The target is a glucosamine/galactosamine-6-phosphate isomerase domain-containing protein from Spirochaetota.

Target sequence: MSLTLFRFTDEASWIEAGLDIFRGLFRQAPDRKNVERRGGALHIALSGGSTPIALYKAMAADSACSELSNGLDLHFWVGDEREVPAESSERNGKMIQDMLGGGCRWEKRPILHLWPEGDREKACVLYAEELRRAMGDRPVFELVLLGMGQDGHTAGLFTIDDIERGREGEHCLSTDAPSEPRNRMTMSAQLLRNGRTHLVLLKGGGKNAMLEALLAGSVRLPIREVLNGDSRIFQLC

Starting minibinder sequence: MDDDLEVIYNILKHEISGDNRERVEEIYRKIKEAIEAFGGEVIIIPVVKDGENYLEIYFPETKNSFRFYFK

The predicted pose of the binder on its target:
Amino acid sequence: MSLTLFRFTDEASWIEAGLDIFRGLFRQAPDRKNVERRGGALHIALSGGSTPIALYKAMAADSACSELSNGLDLHFWVGDEREVPAESSERNGKMIQDMLGGGCRWEKRPILHLWPEGDREKACVLYAEELRRAMGDRPVFELVLLGMGQDGHTAGLFTIDDIERGREGEHCLSTDAPSEPRNRMTMSAQLLRNGRTHLVLLKGGGKNAMLEALLAGSVRLPIREVLNGDSRIFQLC
Amino acid sequence: MDDDLEVIYNILKHEISGDNRERVEEIYRKIKEAIEAFGGEVIIIPVVKDGENYLEIYFPETKNSFRFYFK
């Protein structure tokens, strides 16, 4: 199990390193055989929040990403969502649509899979059906992009109970955050963990003690239960 | 191929000015050797700001630190 921390002092370098993760993934995808890459389809789970906005903007304008993606059937998914109107500033799907949909300057646009608006229980059922339709009964993302909260949570997974509920075949869950907006929908821990590689984006040094504990394995955190043996943290300090 | 080493190589390629491939390869080789020799957990710290252009490799278990200047 490998988790490597990259600590950047410069935002441009941090963004460029993030872009290189996507560029490398797009470049290698046509040459790889795996059970989840059917017909050239490449599936990536994205995080919301403010931390990845600069990276999404840069990616949407990146000529290398545009050129490399022309040979792919590229699908972006959203790891978790808030039960708020689709046009709310707190909606992850709105930000992702703005940055990688309307703001995308690529020649071939990616397919964006946004959570349905409305009742969170119904949204979970519909999103799980869309996952199965696109990737079959055992979806596997080539990359899972994550954030980390002050409490070590990721996506909409705040407690060990949230981790345990998603172990067997259930792709999407409704969960309760400790702060507003409280009503969440999330990919399950099992679904996120099954990704082939994981990238955690962090901004600021306020989480350094948590990061050291995570790397040492001295505490059990929700994010630790989602990461696998091919995980990296890109921290901007 | 180690994906962490690829991230390091790309950082060096972006930060070392011009088409100085020999310089990139030289520094990359030294970093790779250090990582392989120590093993275990490592923290990679690219420092790019006024007059401080280096990549630091920190091994928290032994508290060893090495700096590889881009210049």

All structures and binding effects described here are computed predictions and should not be taken as experimental measurements.

## Design 1: I44→V

With I44→V, predicted binding weakens. Position 44 lies in the binder's first strand, where either residue forms backbone hydrogen bonds with target L5 and R7 and rests against target F6. Binder E41 loses contact with target L215. Valine is one carbon shorter and may fill the space beside F6 less well, though its own contacts are unchanged. The starting design remains the template.

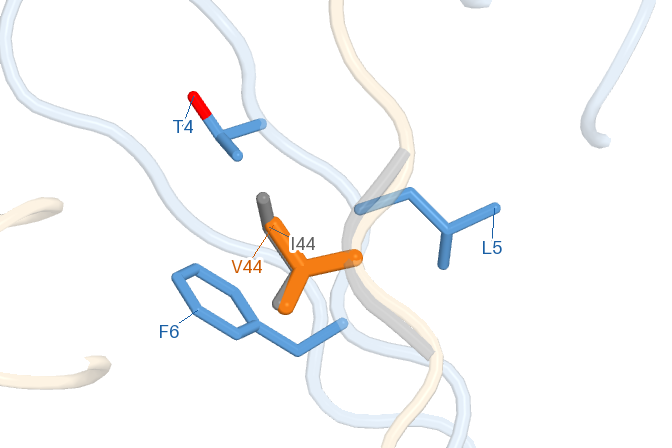
I44→V beside target T4, L5 and F6, with the old side chain gray, the new one orange and target residues blue. Each close-up shows one of several predicted models, with close polar atoms joined by dashes; the text counts only contacts that most of the models share.

## Design 2: I45→F

Variant I45→F is predicted to be strongly affinity-lowering. In the template, this strand isoleucine lies against target R7, whereas the variant has no reliable bound structure. A bulky ring may fit poorly where the two strands pair. I45 is retained.

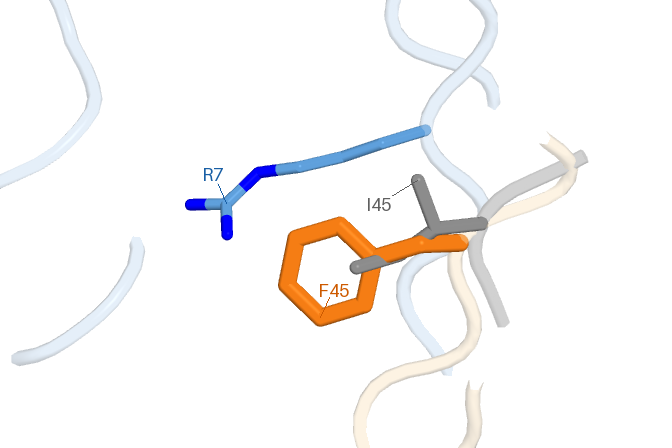
I45→F beside target R7.

## Design 3: D4→P

For the D4→P variant, the modelled interface binds far worse. D4, in the binder's first helix, hydrogen-bonds to target T4, forms a salt bridge with target R232 and touches both. The variant cannot be placed with confidence. Proline lacks a backbone NH and restricts the chain, so it may distort the start of the helix. The template is unchanged.

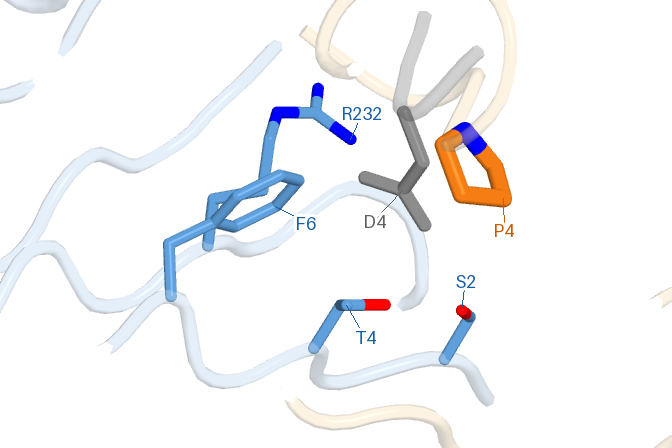
D4→P laid onto the template's pose, near target S2, T4, F6 and R232.

## Design 4: D4→E/V47→A

With D4→E/V47→A, predicted binding weakens sharply, and no dependable complex emerges. Glutamate keeps the charge of D4 but may be too long for the site by target T4 and R232. Binder V47 only grazes target T9, though shortening it could disturb the binder's own strand. The effects cannot be separated, and neither edit is kept.

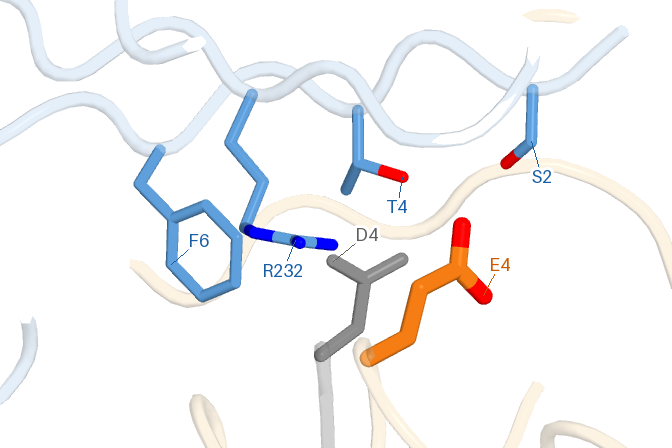
D4→E laid onto the template's pose, near target S2, T4, F6 and R232.

## Design 5: E41→Q

Variant E41→Q is predicted to be affinity-enhancing. E41, in the loop before the binder's first strand, rests on target L215, while Q41 instead hydrogen-bonds to the backbone of target L3. A neutral amide can donate a hydrogen bond to a backbone carbonyl, which a carboxylate cannot, and it probably sits more easily near a leucine. This design becomes the template.

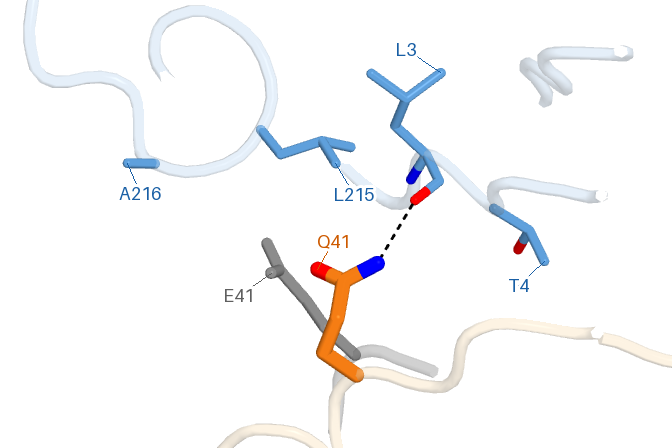
E41→Q among target L3, T4, L215 and A216.

## Design 6: E15→K/I44→L

For the E15→K/I44→L variant, the modelled interface binds much worse. In the template, E15 of the first helix hydrogen-bonds to target S13, and I44 pairs with the target strand while touching F6. The variant yields no trustworthy pose. One edit reverses a charge and the other removes the β-branching that suits strands, but this design alone cannot apportion the loss. The pair is discarded.

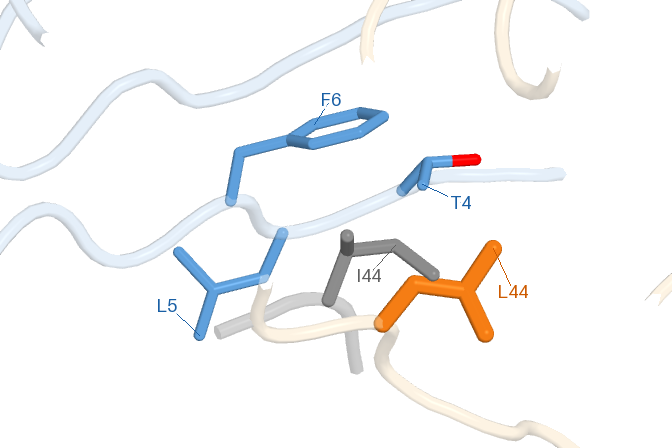
I44→L beside target T4, L5 and F6.

## Design 7: E15→K

With E15→K, predicted binding holds steady. Lysine keeps the hydrogen bond to target S13 and adds a salt bridge with target D10, perhaps too exposed to water to contribute much. Because this edit is tolerated alone, the loss in design 6 probably comes from I44→L or from the combination. The template keeps E15.

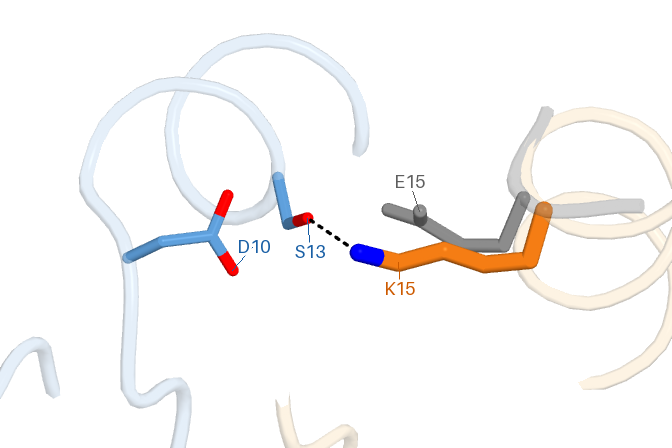
E15→K near target D10 and S13.

## Design 8: V7→S/H14→R

Variant V7→S/H14→R is predicted to be affinity-enhancing. Both positions lie in the binder's first helix. V7 packs against target F6 and F234, whereas S7 keeps the F6 contact and hydrogen-bonds to target R232. H14 hydrogen-bonds to target E16 and D20, while R14 lies along E16 and forms a salt bridge with D20, a natural match for this acidic helix face.

Binder D3 also gains a hydrogen bond to target T197 and a backbone hydrogen bond and packing with R232. The binder's D4 loses its salt bridge with R232, and its E15 loses the bond to target S13. Neither edit can be credited alone, and both enter the template.

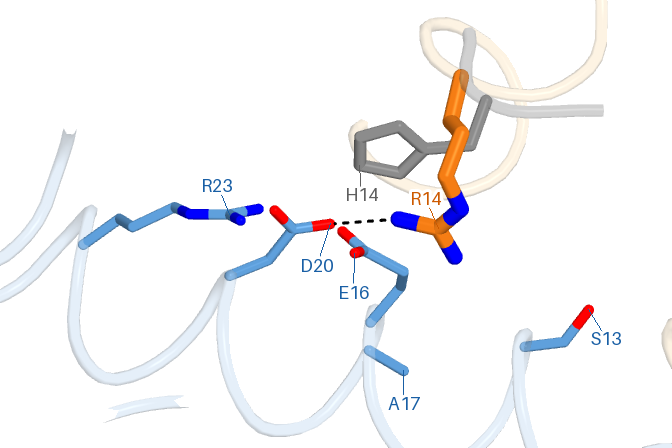
H14→R among target S13, E16, A17, D20 and R23.

## Design 9: R14→I

For the R14→I variant, the modelled interface binds far worse, with no reliable placement on the target. Isoleucine cannot replace the salt bridge with target D20, and it presents a short hydrocarbon to D20 and E16. This patch appears to need a hydrogen-bond donor such as histidine or arginine. R14 stays.

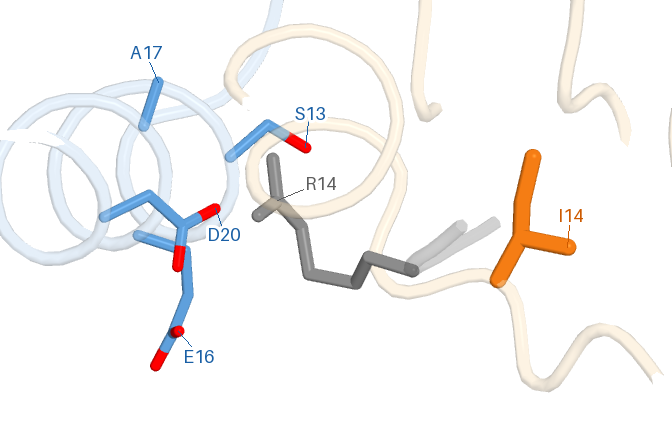
R14→I laid onto the template's pose, near target S13, E16, A17 and D20.

## Design 10: D4→A

With D4→A, predicted binding improves. Alanine gives up the hydrogen bond to target T4 but still packs against target T4 and F6. Binder M1, D2 and D3 each gain backbone hydrogen bonding to target D230. D4 has already lost its salt bridge in this template, and a small, neutral, helix-favoring residue may let the helix's N-terminus settle against the acidic D230. This reading also fits the earlier losses with proline and, less certainly, glutamate. The edit is carried forward.

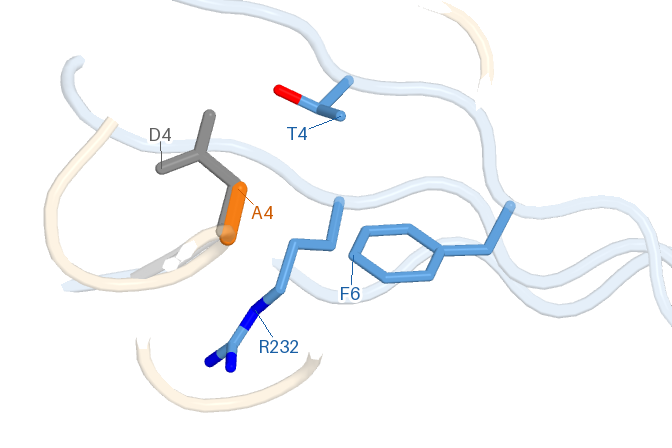
D4→A near target T4, F6 and R232.

## Design 11: S7→N

Variant S7→N is predicted to be affinity-lowering. Like serine, asparagine touches target F6 and hydrogen-bonds to target R232. Binder D3, however, gains a salt bridge with R232 while losing backbone hydrogen bonds to target D230 and R232, and binder N10 loses contact with target D20. The larger side chain may nudge the helix out of position. The template keeps S7.

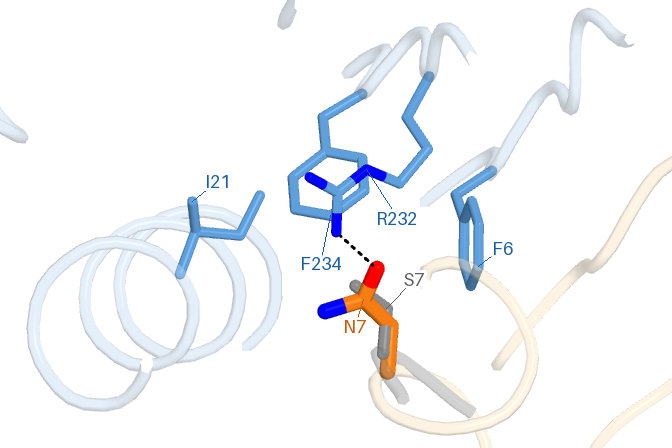
S7→N among target F6, I21, R232 and F234.

## Design 12: I44→V/V48→K

For the I44→V/V48→K variant, the modelled interface binds about the same. V44 preserves the strand pairing and the contact with target F6, and K48, like the valine it replaces, only skims target T9, D10 and S13. Binder Q41 loses the hydrogen bond that, in this template, it makes to the backbone of target L215. The contacts do not explain why I44→V carries a cost in design 1 and none is apparent here. Neither edit is adopted.

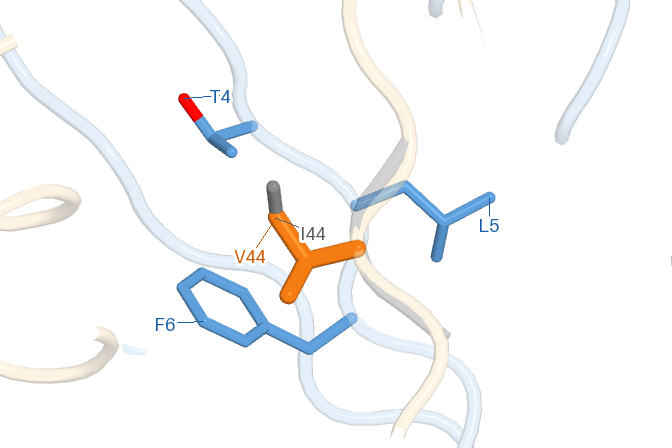
I44→V beside target T4, L5 and F6.

## Design 13: R14→Y/P46→V

With R14→Y/P46→V, predicted binding drops steeply, and the bound arrangement is uncertain. Tyrosine removes the positive charge paired with target D20, and valine replaces the strand proline that rests on target F8. Design 9 suggests that losing R14 could suffice, so the role of P46 remains unresolved. The template stands.

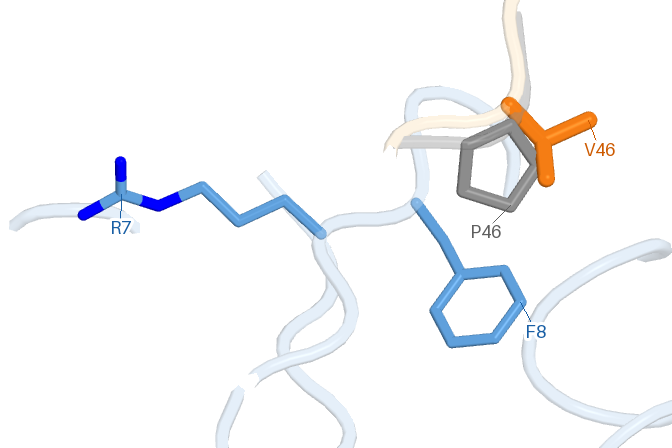
P46→V laid onto the template's pose, near target R7 and F8.

## Design 14: V42→F/V48→Q

Variant V42→F/V48→Q is predicted to be affinity-preserving. Both valines, at opposite ends of the binder's first strand, have little contact with the target. F42 now packs against target T4 and Q48 makes a backbone hydrogen bond with target T9, while binder D3 loses its backbone bond to target D230. The gains may be too peripheral to matter, or offset by that loss. The edits are not kept.

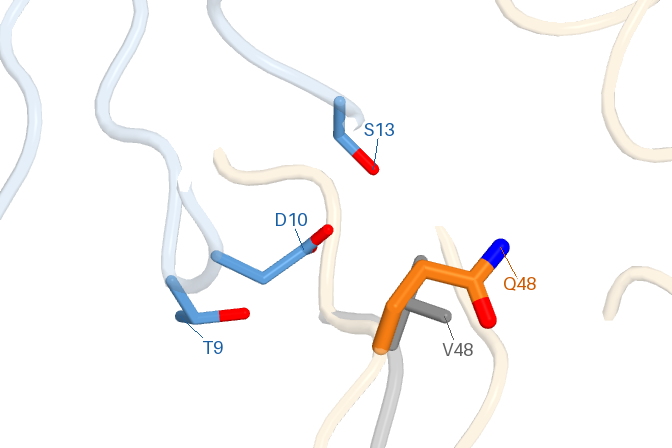
V48→Q near target T9, D10 and S13.

## Design 15: I8→F/Q41→N

For the I8→F/Q41→N variant, the modelled interface binds far worse. In the first helix, the new phenylalanine touches target F6 as I8 does. N41 keeps glutamine's contacts with target L215 and adds a hydrogen bond to the backbone of target L3. Binder V42 gains backbone pairing with target L3 and L5 and touches T4.

However, packing is lost between binder D3 and target D230, binder A4 and target F6, and binder P46 and target F8. The larger ring may wedge the surfaces apart, although neither edit is tested alone. The template is unchanged.

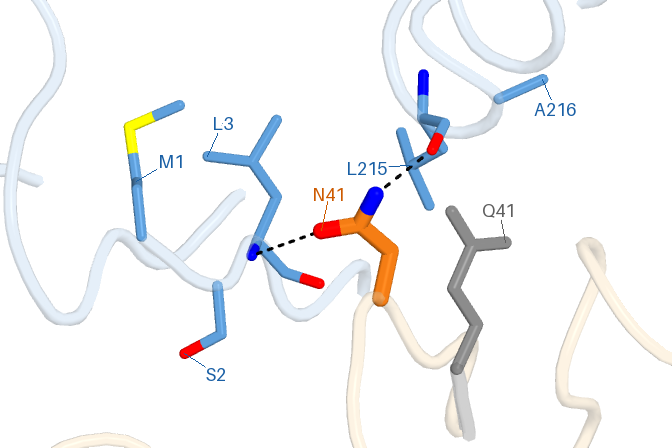
Q41→N among target M1, S2, L3, L215 and A216.

## Final design and target preferences

Design 10 is the best overall, carrying D4→A/V7→S/H14→R/E41→Q. It has a confidently modelled interface and is predicted to bind far better than the starting design.

Final sequence: MDDALESIYNILKREISGDNRERVEEIYRKIKEAIEAFGGQVIIIPVVKDGENYLEIYFPETKNSFRFYFK

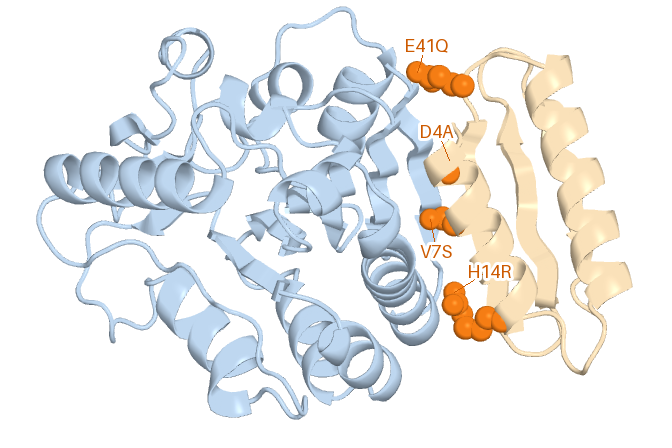
The final complex, with the target pale blue, the binder pale orange and side chains that differ from the start as orange spheres.

The predictions favor a binder that pairs a strand with target L5 and R7 and covers target F6 and F8 with modestly sized side chains. Binder I44 provides the pairing and, with I8 and I11, contacts F6. I43 and I45 lie against target R7, while I11 and P46 cover F8. Isoleucine is the best-supported choice at 44 and 45.

Along the binder's helix, the predictions favor a small neutral residue at 4, accompanying backbone hydrogen bonds from the N-terminus to target D230. They also favor serine at 7, facing target R232, together with arginine at 14, facing target E16 and D20. At loop position 41, glutamine is preferred to glutamate and can hydrogen-bond to the target backbone. Positions 15, 42 and 48 tolerate the changes tried, with no net predicted gain.

The edits to avoid are proline at 4, asparagine at 7, isoleucine at 14 and phenylalanine at 45. Leucine at 44 is also suspect, as are glutamate at 4, phenylalanine at 8 and tyrosine at 14, though each is seen only alongside another edit. Throughout, added contacts at the margins count for less in the predictions than a well-seated helix and strand.